Researcher: The target is a DUF3263 domain-containing protein from Actinomycetes: MPADLLADLLEFERAWLNDPRAGDGRKAQAIRETFGVNETRHYQRVVAAVTSREAWETDPVTTRALSEQLQARSRQRQ

The starting design is an 86-residue minibinder: MIEEMRKKLEELLEKLRETGDPKLLFELMDVISDALDMTKDKEEIIEIFKIAVEIFEKIVKEFPEIIAAELYLNRLEEKLEDLENQ

Predicted complex (target, then binder):
Amino acid sequence: MPADLLADLLEFERAWLNDPRAGDGRKAQAIRETFGVNETRHYQRVVAAVTSREAWETDPVTTRALSEQLQARSRQRQ
Amino acid sequence: MIEEMRKKLEELLEKLRETGDPKLLFELMDVISDALDMTKDKEEIIEIFKIAVEIFEKIVKEFPEIIAAELYLNRLEEKLEDLENQ
């Protein structure tokens, strides 16, 4: 993943971390407007980022928060 | 289009089974994303997510070492729930 894209993804996700409107379609529209991709392709990139060393070195606080959000369903499944 | 997507996903899953190459995961994700770009019909979108969940459940069970698969499955399941509750 290009370093510029990684930084943009992390900054974008940080801005939405605690926004209660993330689930009402506004985030999905912002993803399309910001990155030109559908929501699913965006989260493909987010999964790649949080499983990479570069994200943990660049912005460990945001990366941890994203990893925890993505893992929440795994804990329920257990 | 949905049957074509399913065939591609099944072929990639079989290749993943044969090779163990975790990079194939992102090809599977690309196929799903491409299918979602081709439709705005809610019923087709729900079906695409159901197929994606089915495929990734198998990957997570068979390849627990590929952490990215479980993270992606979690997101797929969350979105499917949202769509079915609208």

How does it sit?

Modeller: Its helix 2 lies along the target from N38 to A48, with aspartates around the target's R41. Helix 4 sets L71 against the target's V47, L70 and Q71, with salt bridges nearby. These structures, and every gain, loss or tie that follows, are computational estimates rather than measurements.

Researcher: What does D to T at position 30 do?

Modeller: D30 forms a salt bridge with target R41 and a hydrogen bond with target Q44. The mutation is computed to be neutral and is not kept. Threonine retains only the hydrogen bond, so this bridge seems dispensable.

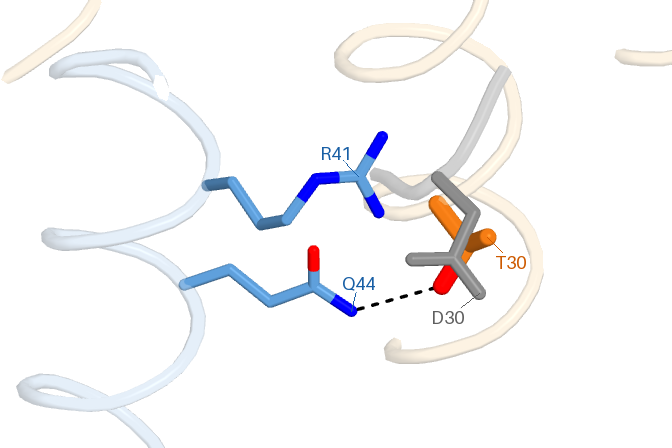
D to T at position 30 beside target R41 and Q44, with the old side chain gray, the new one orange and target residues blue. Dashes in these pictures mark polar contacts in a single prediction; the text follows the consensus of the predictions, so the two can differ.

Researcher: And R to H at position 75?

Modeller: R75 pairs with target E39 and rests on target Y43. This mutant is computed to be favorable and becomes the working design. Histidine keeps the Y43 contact and hydrogen-bonds to target T40, while binder E78 gains a bridge to target R73. The compact polar ring probably fits better.

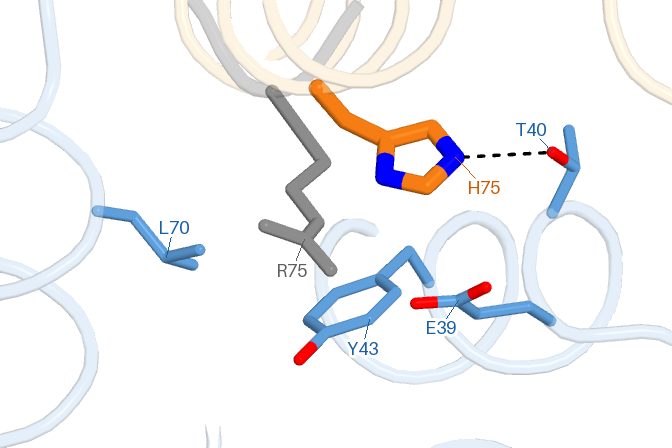
R to H at position 75, with target E39, T40 and Y43.

Researcher: What about F to S at position 49 with N to K at 74?

Modeller: F49 grazes target T40, and N74 hydrogen-bonds to the target's S74 and L70 backbone. The pair is computed to be strongly unfavorable. No reliable complex emerges, but serine may hollow out the binder's core, and lysine may repel the target's arginines.

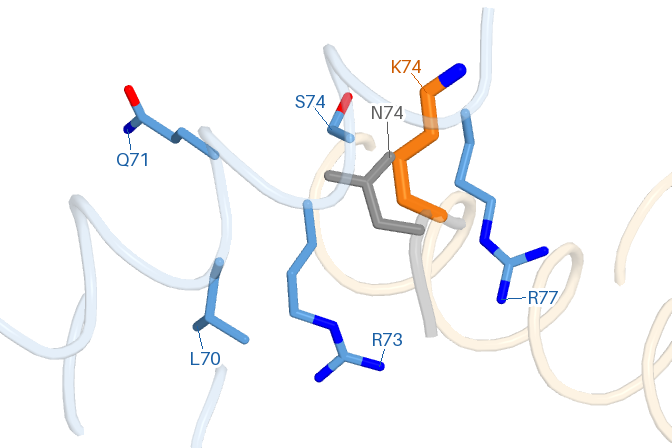
N to K at position 74, with target R73, S74 and R77.

Researcher: Take F to Y at position 26, L to T at 36, A to L at 68 and L to Y at 71.

Modeller: On the target, F26 touches A48, L36 touches T40, A68 brushes V47 and T51, and L71 meets V47, L70 and Q71. Together the mutations are computed to be very unfavorable, leaving the binder's placement uncertain. The larger side chains may crowd the interface.

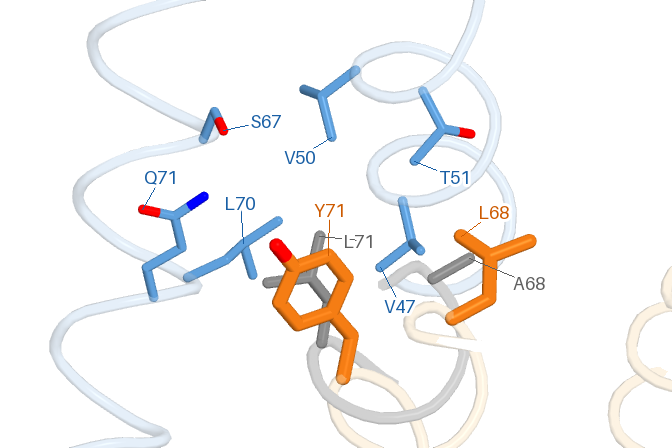
L to Y at position 71 and A to L at 68, with target V47, T51 and L70.

Researcher: How about D to L at position 34, L to E at 71, E to A at 78 and E to I at 81?

Modeller: D34 bridges to target R41, E78 to target R73, L71 covers the same patch, and E81 has no stable partner. This set is computed to be highly unfavorable, with no dependable docking. Removing bridges and putting charge against a greasy surface could both hurt.

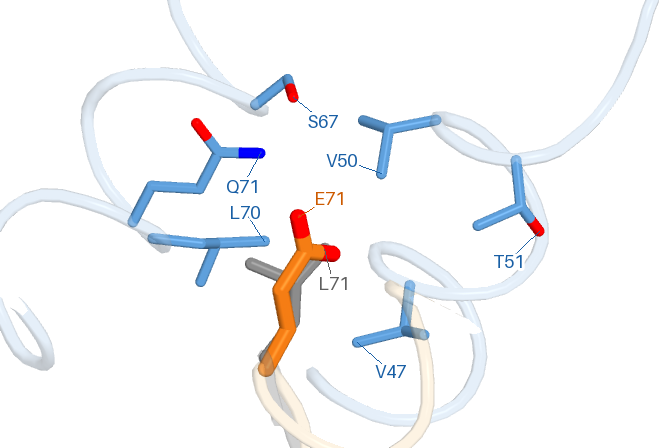
L to E at position 71, with target V47, L70 and Q71.

Researcher: And S to V at position 33?

Modeller: S33 touches target R41 and hydrogen-bonds to target Q44. Valine is computed to be unfavorable. It lies against the target's T40 and R41, but the hydrogen bond goes, as does binder D37's bridge to R41. Those losses may outweigh the new contacts.

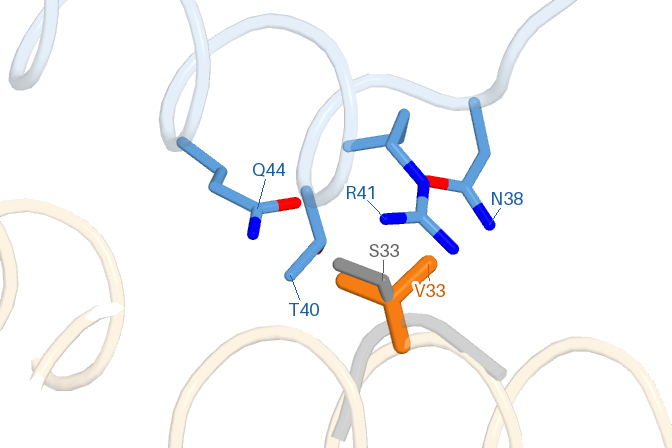
S to V at position 33, with target T40, R41 and Q44.

Researcher: What of N to D at position 74 with E to Q at 78?

Modeller: N74 bonds to the target's S74 and L70 backbone, and E78 pairs with target R73. The combination is computed to be favorable, so both mutations join the working design. D74 forms a salt bridge with target R77, and Q78 hydrogen-bonds to it. Engaging that arginine plausibly explains the gain.

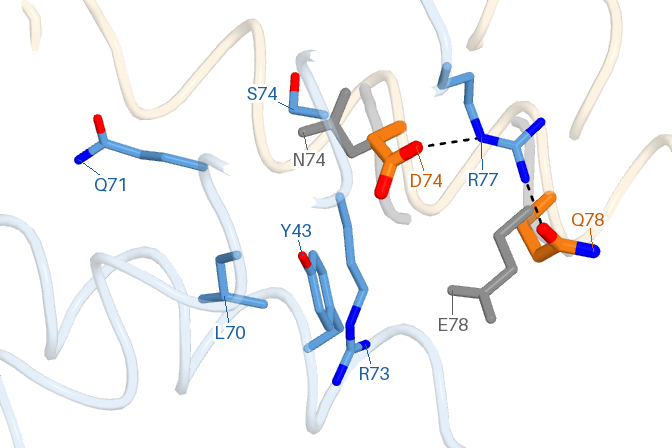
N to D at position 74 and E to Q at 78, with target R73, S74 and R77.

Researcher: Consider F to M at position 26, S to V at 33, I to L at 67 and Y to L at 72.

Modeller: On the target, F26 contacts V47 and A48, S33 contacts R41 and Q44, I67 skims Q71, and Y72 meets T40 and Q44. Computed to be favorable, the whole set is carried forward. M26 adds a backbone hydrogen bond to target Q44, while V33, L67 and L72 settle against the target's T40, Q71 and V47 respectively. Aliphatic side chains may fit more snugly, though valine alone hurt earlier and no single mutation can take the credit.

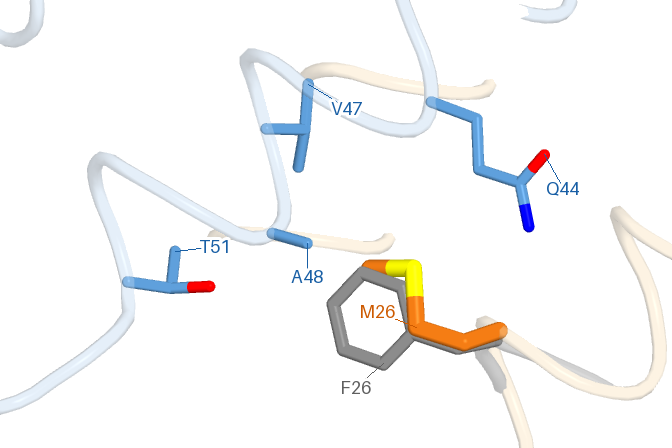
F to M at position 26, with target Q44, V47 and A48.

Researcher: What about E to K at position 70, D to N at 74, H to Q at 75 and D to E at 82?

Modeller: E70 brushes target S74, D74 bridges to target R77, H75 contacts the target's E39, T40 and Y43, and D82 has no lasting contact. The result is computed to be sharply unfavorable. The bridges to R77 vanish, Q75 keeps only Y43, and E82 approaches the like-charged E39, all plausible costs.

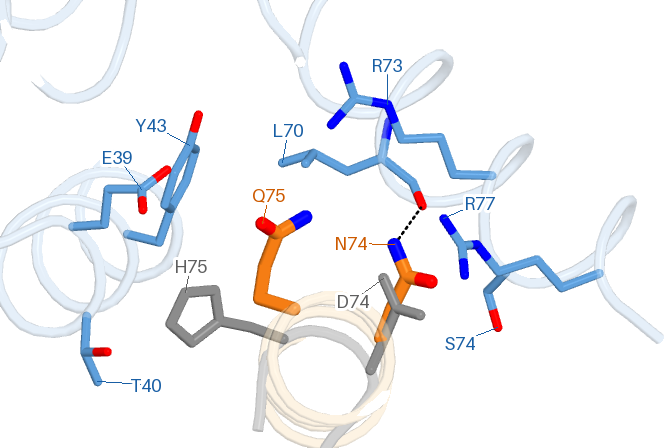
D to N at position 74 and H to Q at 75, with target T40, Y43 and R77.

Researcher: And L to T at position 67 with E to W at 77?

Modeller: L67 leans on target Q71, and binder E77 pairs with target R77. This mutant is computed to be unfavorable, probably because neither replacement holds a contact with the target.

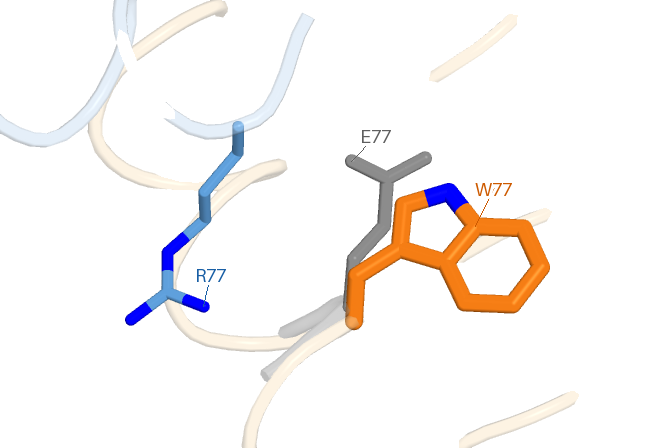
E to W at position 77, with target R77.

Researcher: What does E to R at position 70 do?

Modeller: E70 hardly reaches target S74. Reversing its charge is computed to be neutral, so glutamate stays. Arginine hydrogen-bonds to S74, perhaps offset by binder H75 losing touch with target E39.

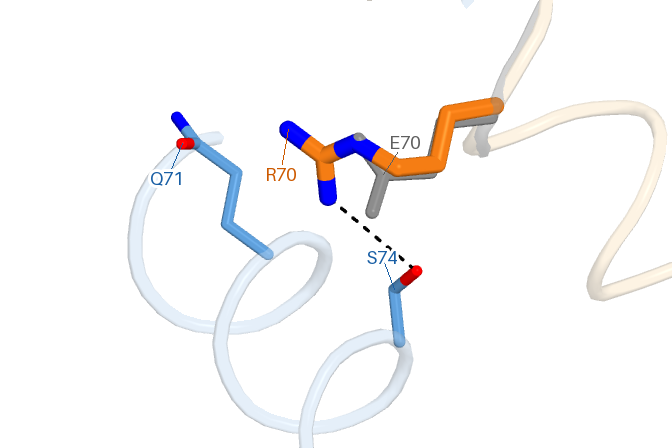
E to R at position 70, with target Q71 and S74.

Researcher: How about V to Q at position 33 with D to N at 74?

Modeller: V33 sits against the target's T40 and R41, and D74 against its S74 and R77. Changing both is computed to be very unfavorable, and no trustworthy arrangement results. Glutamine may be too long, and asparagine cannot form the salt bridge.

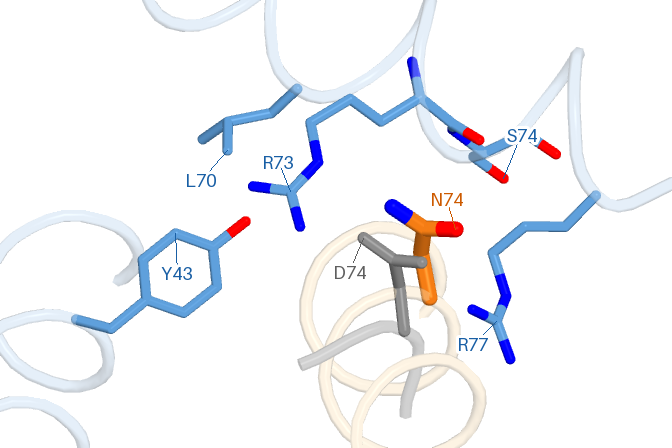
D to N at position 74, with target S74 and R77.

Researcher: Take A to V at position 68, L to F at 71, E to R at 77 and K to H at 79.

Modeller: A68 and L71 face the patch around target V47, while E77 and K79 bridge to the target's R77 and E39. The mutant is computed to be strongly unfavorable. Its contacts are unresolved, but crowding and repulsion between arginines are possible causes.

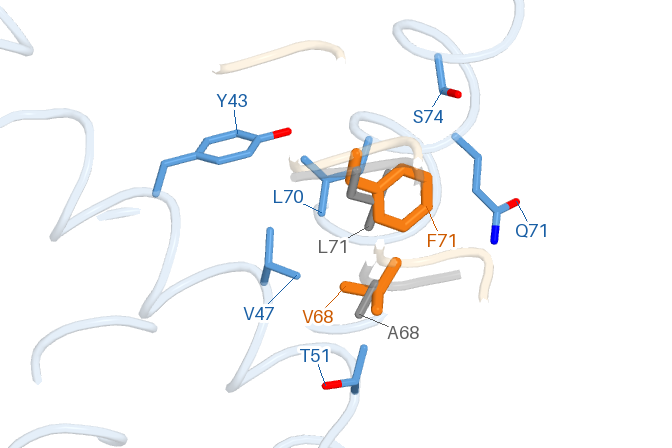
L to F at position 71 and A to V at 68, with target V47, L70 and Q71.

Researcher: And M to Y at position 26 with H to F at 75?

Modeller: M26 covers the target's V47 and A48, and H75 hydrogen-bonds to target T40. This pair is computed to be highly unfavorable. Tyrosine trades V47 for a hydrogen bond to target T51. Phenylalanine keeps histidine's packing but lacks its hydrogen bond. Either loss could matter.

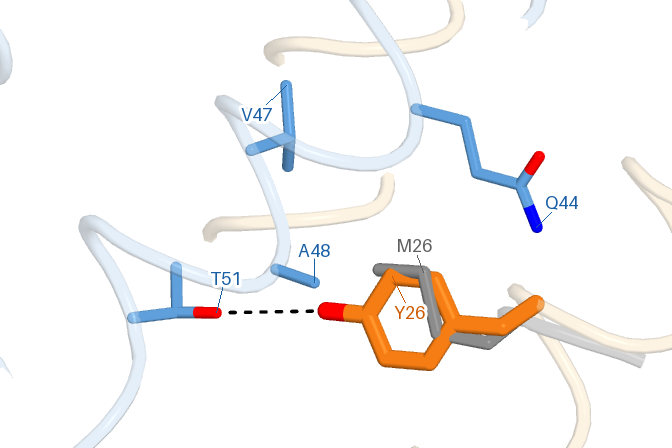
M to Y at position 26, with target V47, A48 and T51.

Researcher: What about M to Y at position 26 alone?

Modeller: Again M26 starts on the target's V47 and A48. Alone, the mutation is computed to be unfavorable, though less so. Tyrosine makes the same trade, suggesting that the V47 contact matters and that phenylalanine at 75 added its own penalty.

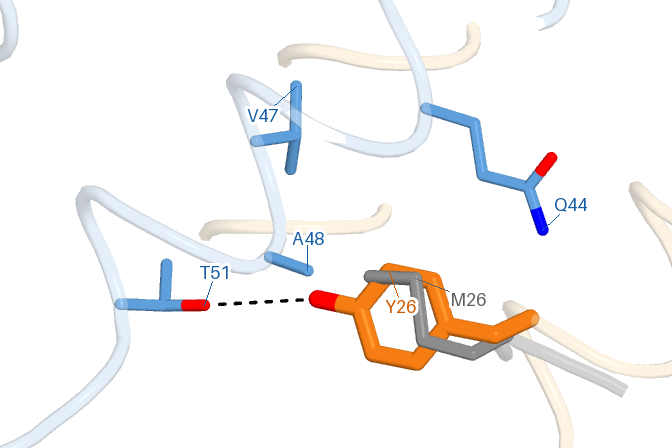
M to Y at position 26, with target Q44, V47, A48 and T51.

Researcher: And L to I at position 73 with D to N at 74?

Modeller: L73 has no regular target partner, while D74 bridges to target R77. The change is computed to be unfavorable. I73 stays out of contact and N74 still touches R77, so the missing charge is the likelier cause.

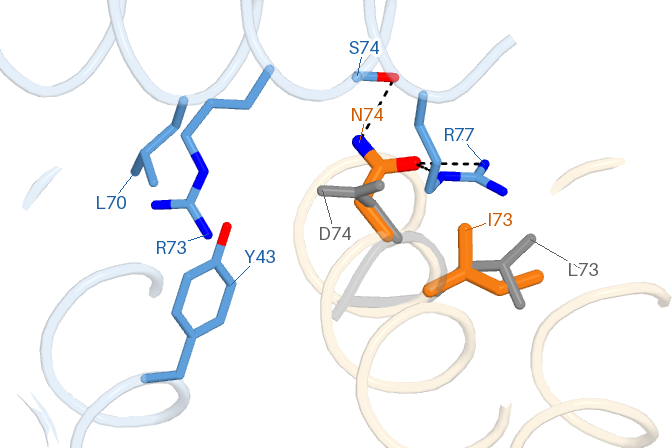
D to N at position 74 and L to I at 73, with target S74 and R77.

Researcher: Consider D to S at position 30, L to Q at 72, L to Y at 73 and E to A at 77.

Modeller: D30 and E77 bridge to the target's R41 and R77, L72 touches target V47, and L73 lacks a partner. These mutations are computed to be very unfavorable. Both bridges go, although binder D37 regains one to R41, and polar Q72 now meets V47. Lost charge pairing and poorer hydrophobic contact may combine.

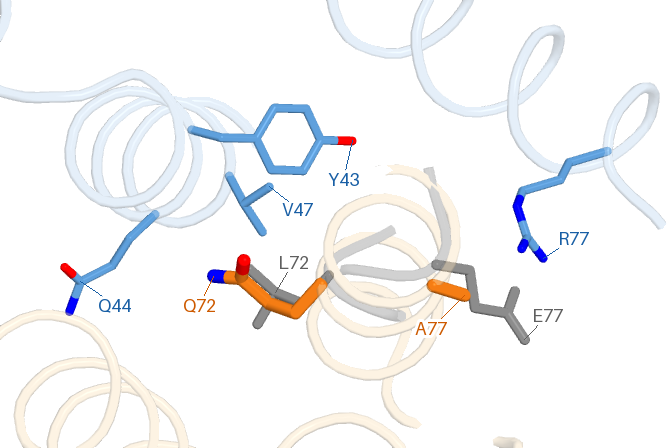
L to Q at position 72 and E to A at 77, with target V47 and R77.

Researcher: What of V to Q at position 33, E to K at 57, D to N at 74 and H to F at 75?

Modeller: V33 and H75 both touch target T40, D74 pairs with target R77, and E57 makes no persistent contact. The mutant is computed to be strongly unfavorable. With no credible complex to inspect, lost polar bonds at 74 and 75 are only a possible explanation.

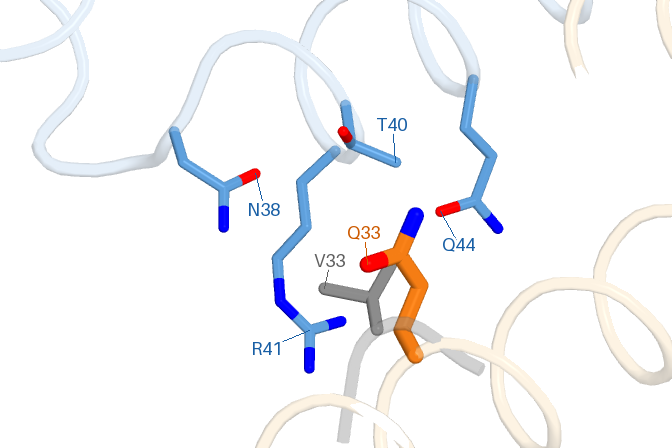
V to Q at position 33, with target T40, R41 and Q44.

Researcher: Which design comes out best?

Modeller: The working design with M26, V33, L67, L72, D74, H75 and Q78 is computed to be far more favorable than the start: MIEEMRKKLEELLEKLRETGDPKLLMELMDVIVDALDMTKDKEEIIEIFKIAVEIFEKIVKEFPEILAAELLLDHLEQKLEDLENQ

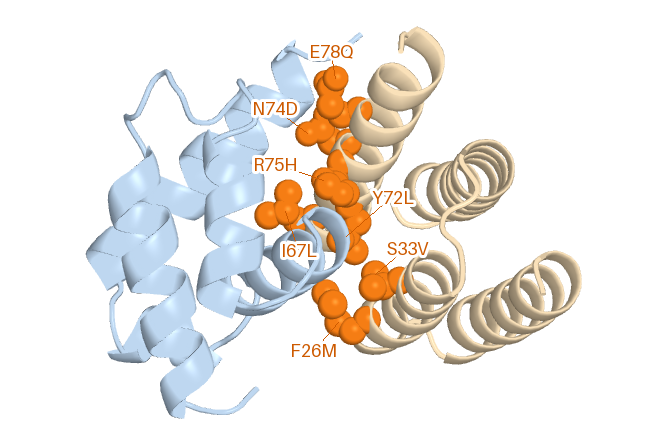
The final complex, with the target pale blue, the binder pale orange and side chains that differ from the start as orange spheres.

Researcher: So what does this target want from a binder?

Modeller: The predictions favor a nonaromatic hydrophobic center, with M26, L71 and L72 around target V47, L67 on target Q71, and V33 and L36 on target T40. At position 75 they prefer histidine, which both packs and hydrogen-bonds. Complementary charges surround these: D74 and E77 for target R77, D34 and the replaceable D30 for target R41, and K79 for target E39.

They disfavor tyrosine at 26 and, judging only from combined mutations, glutamine at 33, aromatic or acidic residues at 71, phenylalanine at 75, and losing the acids at 74 and 77. Valine at 33 appears to need the right neighbors, so packing changes are best judged together.